# Nanobody mutations against a DUF309 protein

The target is a DUF309 domain-containing protein from Nautiliaceae.

Target sequence: MNEFEKYKQYIINGQYFEAHEVLEEVWQELRKTDDEIQWAYKGLINAAVAMELKKRKRKEEVYKMVWGNFEKYRKFYELSEEIKKTAEFAEKYKPF

Starting nanobody, numbered sequentially like the target: QVQLQESGGGLVQAGGSLRLSCAASGNLASLNIMGWYRQAPGKEREFVASISSDGRTLYADSVKGRFTISRDNAKNTVYLQMNSLKPEDTAVYYCAVYLLTVGSTIIEYEYWGQGTQVTVSS

Modelled complex:
């Protein structure tokens, strides 16, 4: 399974921390480059972090603000069909 | 460590205005949320407004249209402009900073100021 398939499977299982980890590992290498795809990864990471913060019972204003970062990077989800579908999937799990 | 210093509280007549400031000392994580909470006597502390490091804002319904939050990132300072004040806005106002660091783990820090009294007379 590639990282996006793992991400989605972890989210289905309620393992939002693990979902963020699988993309974080790739993003750490991407952030050393000029590749715009890094911002798509950062957006998907923030979606999972927002879900995790709600699971941890943090205040709504906290995870709403983190989810805002997922929305901030929306234009980068068009960089590949796989990322676009992964972002559409993540949208279904919006934690508010 | 982050230390918070509030200022700008005081006594004001209903319909008046006040501007609160809160300066944060120390290094803030790239993802941070600065905000204001308030606590009236005999009530639980309640959310007022917050602003993220990229300028996105959130307001409690009770203050929408009357209060404006802003920040100066160069000074690590958050402001709360309070207009059309009502006696029910009387409370101790607390500055808060939430830091989030995301890496191999998710690390959260929450810091609070000492509070500044706002009193709105009728």
């Amino acid at each position: 399974m590639n990282e996006f398939e793992k991400y989605k499977q972890y989210i289905i299982n309620g393992q939002y921390f693990e979902a963020h980890e699988v993309l974080e590992e790739v993003w750490q290498e991407l952030r050393k480059t000029d590749d715009e795809i890094q911002w798509a990864y950062k957006g998907l990471i923030n979606a999972a972090v927002a879900m995790e913060l709600k699971k941890r019972k943090r205040k709504e204003e906290v995870y709403k603000m983190v989810w805002g970062n997922f929305e901030k990077y929306r234009k980068f989800y068009e960089l590949s069909e796989e990322i676009k579908k992964t972002a559409e999937f993540a949208e279904k799990y919006k934690p508010f | 460590q982050v230390q918070l210093q509030e200022s700008g509280g005081g006594l004001v007549q209903a319909g008046g205005s006040l501007r609160l400031s809160c300066a944060a000392s120390g290094n803030l994580a790239s993802l941070n949320i600065m905000g204001w909470y308030r606590q009236a006597p005999g009530k639980e502390r309640e959310f007022v407004a917050s602003i993220s490091s990229d300028g996105r804002t959130l307001y409690a319904d009770s203050v929408k249209g009357r209060f404006t939050i802003s920040r100066d990132n160069a000074k690590n300072t958050v402001y709360l402009q309070m207009n059309s004040l009502k006696p029910e806005d009387t409370a101790v106002y607390y500055c808060a900073v939430y830091l989030l660091t995301v890496g191999s783990t998710i690390i959260e820090y929450e810091y609070w100021g000492q509070g500044t009294q706002v009193t709105v007379s009728s």

All structures and binding outcomes here come from computation rather than experiment.

## E110Y

Q: What does E110Y, in CDR3, do to the starting design?

A: Computed binding goes up. The glutamate has no lasting contact, while tyrosine grazes target R58. Elsewhere, binder L58 leaves target E61, and binder E108 loses its salt bridge to target R56, so the contacts do not readily explain the gain. This mutant becomes the current lead.

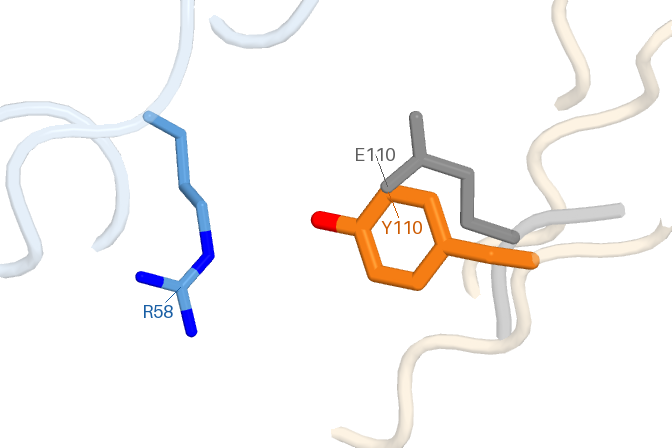
E110Y near target R58, with the old side chain gray, the new one orange and target residues blue. Here and below, any dashes link polar atoms that lie close in one sampled model; the text follows the consensus of the predictions, so the two can differ.

## E108D

Q: What happens when E108D shortens an acidic CDR3 side chain?

A: The calculation strongly disfavors it. In the current lead, E108 lies against target R58 and forms a salt bridge with it; the mutant has no reliable docking arrangement. Aspartate keeps the charge but is one carbon shorter, so reach probably matters. E108 stays.

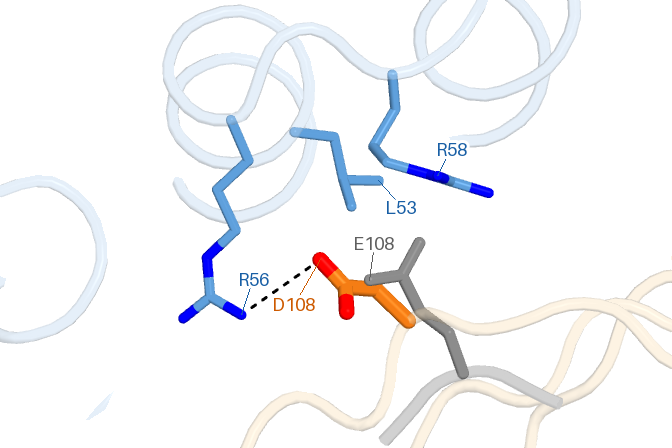
E108D with target L53, R56 and R58.

## L31R

Q: How does L31R, in CDR1, fare?

A: It is predicted to diminish binding sharply. Leucine rests against target M65, a nonpolar pairing, whereas the arginine mutant cannot be placed with confidence. A long, charged side chain may fit this spot poorly, and leucine is retained.

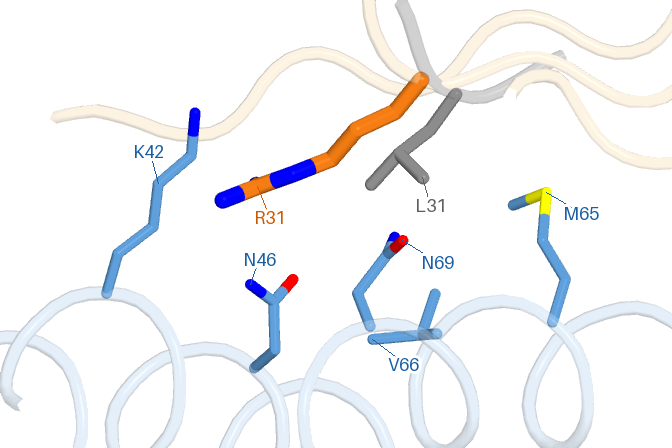
L31R with target K42, N46, M65, V66 and N69.

## D54T

Q: What follows from D54T in CDR2?

A: Computed binding drops steeply. D54 only brushes target M65 and G68, yet the mutant yields no dependable model of the complex. Such light contacts do not account for the loss, though aspartate might help shape the loop. The mutation is discarded.

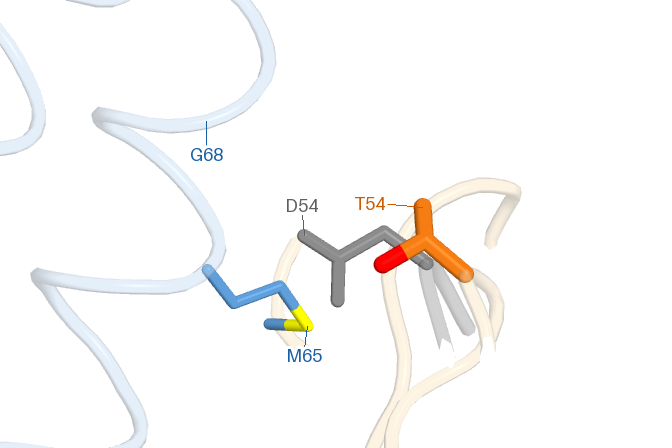
D54T, laid onto the earlier design's pose, with target M65 and G68.

## L31Y

Q: How does an aromatic ring do in CDR1, with L31Y?

A: This mutant underperforms in silico. Tyrosine trades leucine's contact with target M65 for a hydrogen bond to target N46. Binder I106 gains contact with target H20, but framework Y37 loses its hydrogen bond to target K59. The new bond apparently does not make up for leucine's fit, so the current lead stands.

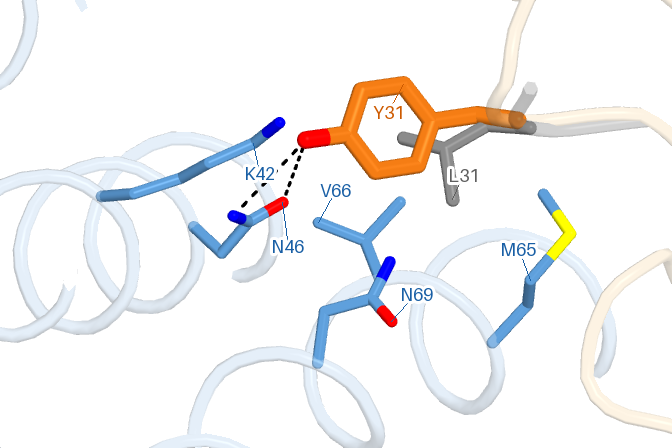
L31Y with target K42, N46, M65, V66 and N69.

## S104M

Q: What is the effect of S104M in CDR3?

A: It is predicted to boost binding greatly. Serine merely skims target F17, H20, E21 and E24, while methionine settles against target E24 and E25. Glutamates have nonpolar carbons beneath their charged tips, which a longer, flexible side chain can plausibly cover. The current lead now carries E110Y and S104M.

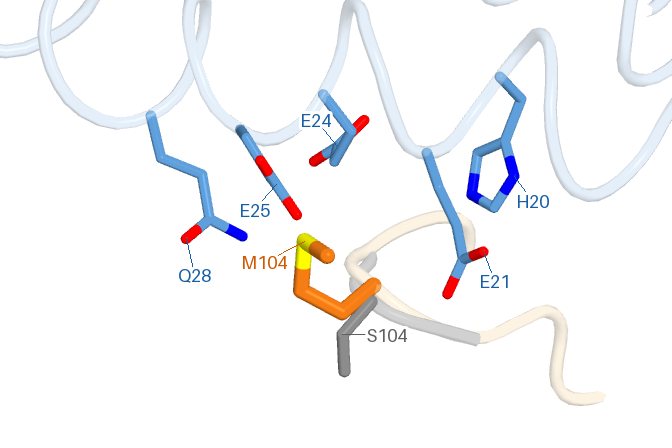
S104M with target H20, E21, E24, E25 and Q28.

## G103D

Q: What about G103D, next door in CDR3?

A: Computed binding goes down heavily. Glycine's backbone hydrogen bond to target H20 gives way to an aspartate near target E24, where like charges probably repel. The backbone of binder M104 gains a hydrogen bond to E24, but binder S50 loses its bond to target E61, and binder L100 leaves target L53. Glycine stays.

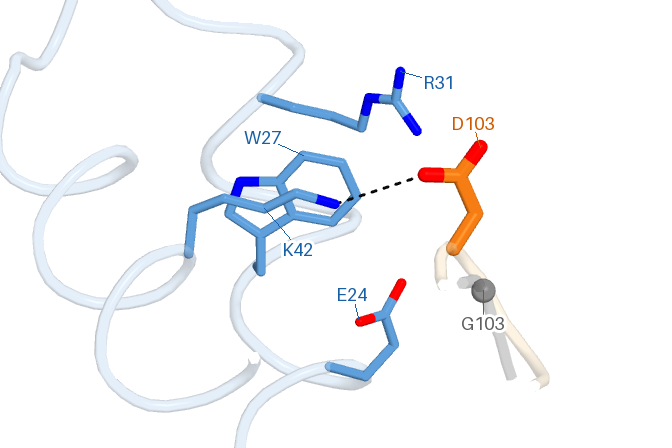
G103D with target E24, W27, R31 and K42.

## L31I

Q: How does leucine's isomer compare, in the CDR1 mutation L31I?

A: It underperforms by a wide margin in silico and is set aside. Isoleucine still meets target M65, and binder I106 adds contact with target H20, so the contacts leave the result unexplained. With arginine and tyrosine also losing, leucine's particular shape may matter more than nonpolar character alone.

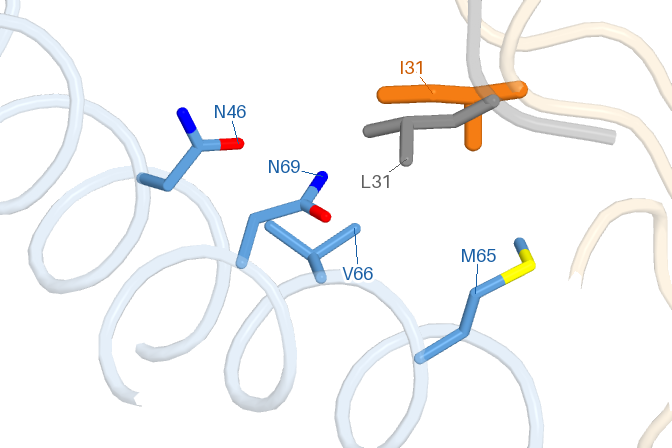
L31I with target N46, M65, V66 and N69.

## L100N

Q: What comes of L100N in CDR3?

A: The mutant is heavily disfavored by the calculation. L100 nestles against target L53, and with asparagine no trustworthy binding arrangement emerges. A polar amide, which needs hydrogen-bond partners, is likely a poor match for this oily surface. Leucine remains.

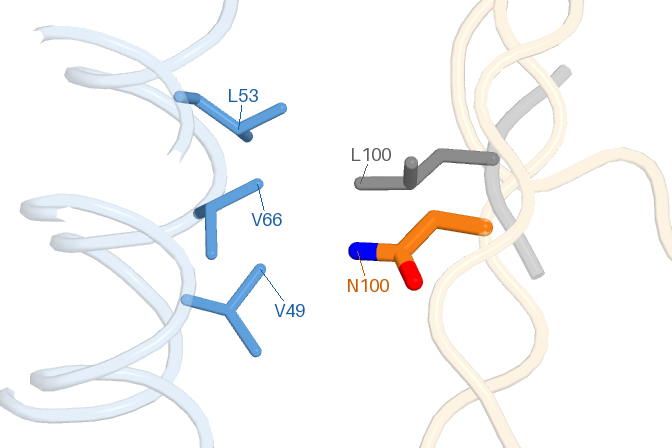
L100N with target V49, L53 and V66.

## I107E

Q: What does adding a charge to CDR3 with I107E do?

A: The mutant outperforms the current lead in silico. Neither residue touches the target consistently, so no contact explains the gain. Glutamate may simply suit a position facing water. I107E is carried forward with E110Y and S104M.

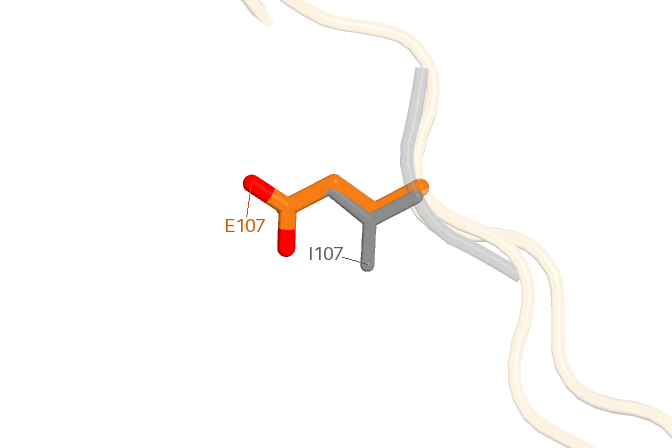
I107E, with no target residue close enough to draw.

## L99D

Q: And how does L99D, also in CDR3, turn out?

A: Computed binding falls a long way. Neither side chain stays in touch with the target, but binder Y37 and S50 lose their hydrogen bonds to target K59 and E61, and binder L100 parts from target L53. This suggests that L99 supports the loop and so positions the binding surface. It is left in place.

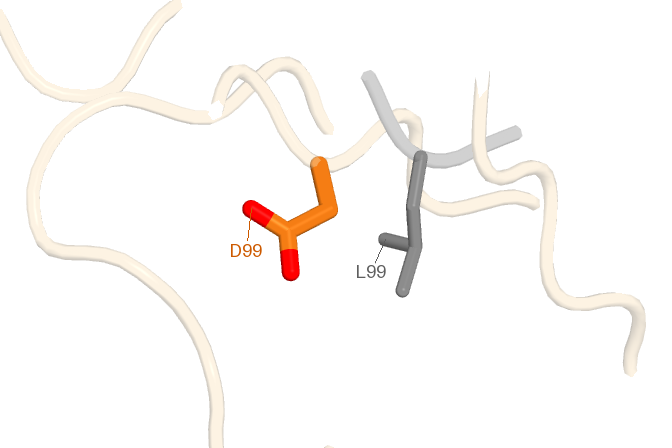
L99D, with no target residue near enough to show.

## T105K

Q: How does the calculation treat T105K in CDR3?

A: Predicted binding is essentially unchanged. Threonine and lysine both make only glancing contact with target F17, and the added charge finds no partner. The position seems peripheral, and the current lead keeps threonine.

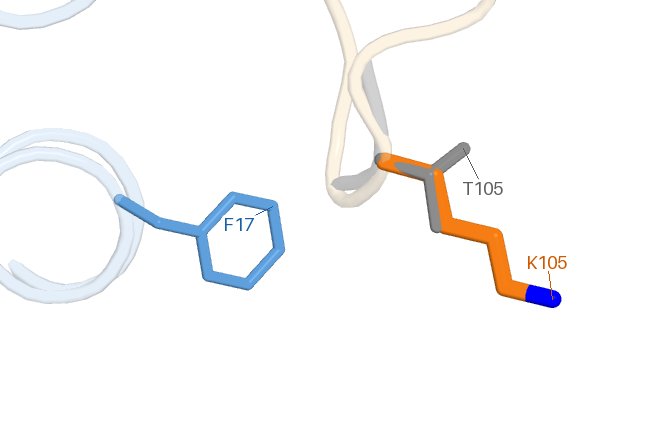
T105K with target F17.

## I106W

Q: What results from enlarging a CDR3 side chain with I106W?

A: It is predicted to diminish binding severely. Isoleucine sits against target F17, V49 and E52. Tryptophan keeps these, reaches target H20, L53 and R56, and hydrogen bonds to H20, but binder L100 loses its hold on L53. The bulky ring may crowd out its neighbor, offsetting the added contacts. Isoleucine is kept.

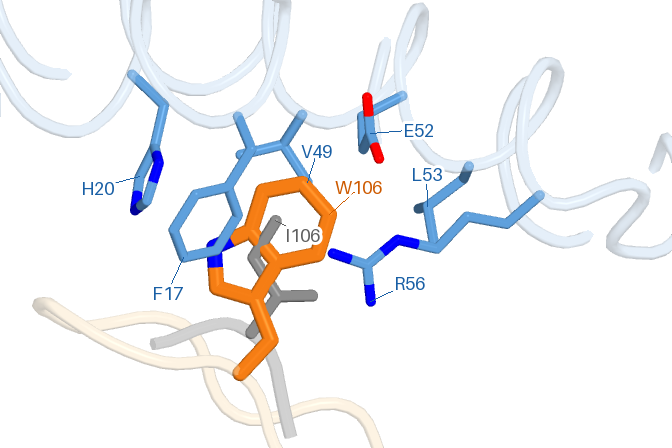
I106W with target F17, H20, V49, E52, L53 and R56.

## S53L

Q: Where does S53L, in CDR2, leave the design?

A: Computed binding goes down. Serine lightly touches target M65, whereas leucine makes no persistent contact, although binder I106 picks up target H20. The extra nonpolar surface may be left exposed for no return. The current lead is unchanged.

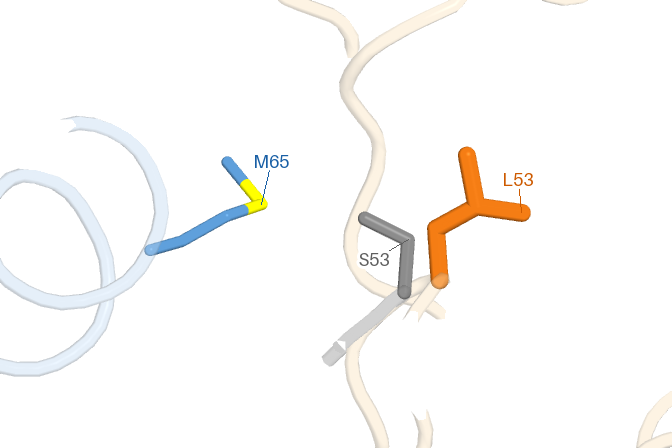
S53L with target M65.

## Y98A

Q: What happens when Y98A trims a CDR3 side chain?

A: The calculation comes down hard against it. Tyrosine leans on target V62, and the alanine mutant has no convincing bound structure. A methyl group presumably cannot fill the space the ring occupies, so Y98 stays.

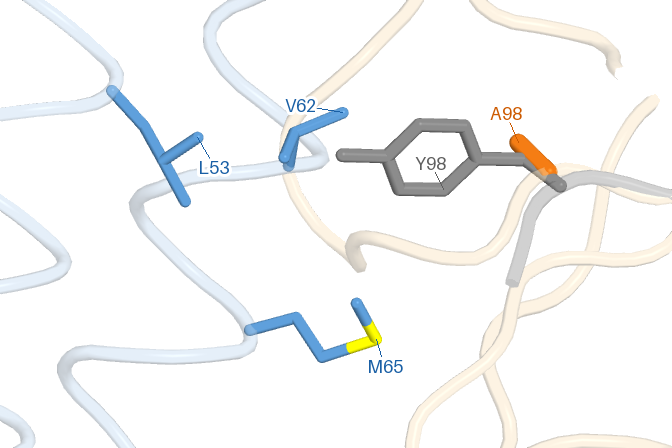
Y98A, laid onto the earlier design's pose, with target L53, V62 and M65.

## M104L

Q: How does M104L, in CDR3, compare with the current lead?

A: The two are about level in silico. Methionine here covers target E21, E24 and E25, and leucine retains E24 and E25. Binder I106 also gains contact with target H20, and binder E108 a salt bridge to target R56. Either sizable nonpolar side chain seems to serve, and methionine is retained.

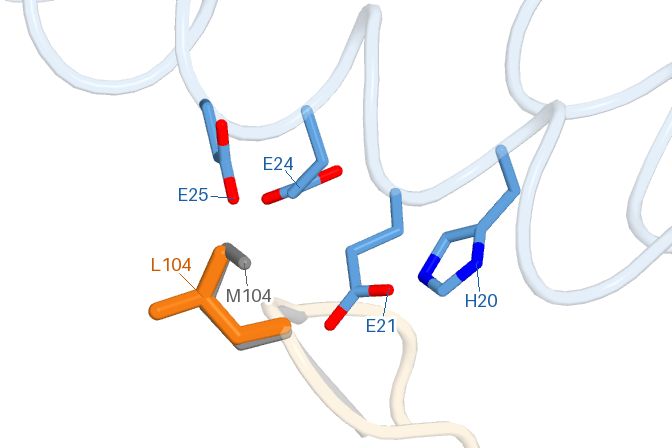
M104L with target H20, E21, E24 and E25.

## E110Y, S104M and I107E together

The best design overall carries these three mutations. It far outperforms the start in silico, and its interface is predicted with confidence.

Final sequence: QVQLQESGGGLVQAGGSLRLSCAASGNLASLNIMGWYRQAPGKEREFVASISSDGRTLYADSVKGRFTISRDNAKNTVYLQMNSLKPEDTAVYYCAVYLLTVGMTIEEYYYWGQGTQVTVSS

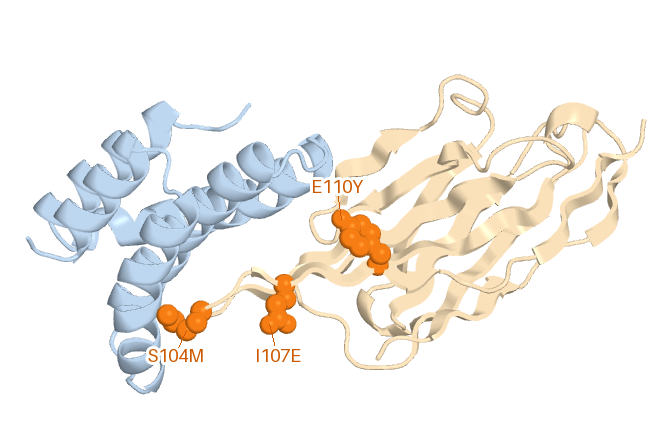
The final complex, with the target pale blue, the binder pale orange and the changed side chains as orange spheres.

## What this target wants

The predictions favor well-fitted nonpolar side chains against the target's helices: binder L31 on M65, Y98 on V62, L100 on L53, and I106 on F17, V49 and E52. Beside target E24 and E25, they favor methionine or leucine at binder position 104.

Among polar contacts, they favor a full-length glutamate at binder 108 for target R58, and glycine at 103, whose backbone bonds to target H20. Binder Y37 and S50 also hydrogen bond to target K59 and E61, though neither is mutated here. For less evident reasons, the predictions prefer binder S53, D54, L99, E107 and Y110, while position 105 accepts threonine or lysine.

They disfavor negative charge at binder 103 near target E24, tryptophan's bulk at 106, a polar amide at 100 and loss of the ring at 98. Even the conservative L31I and E108D are costly in the calculation, which suggests that shape and reach count as much as chemical type.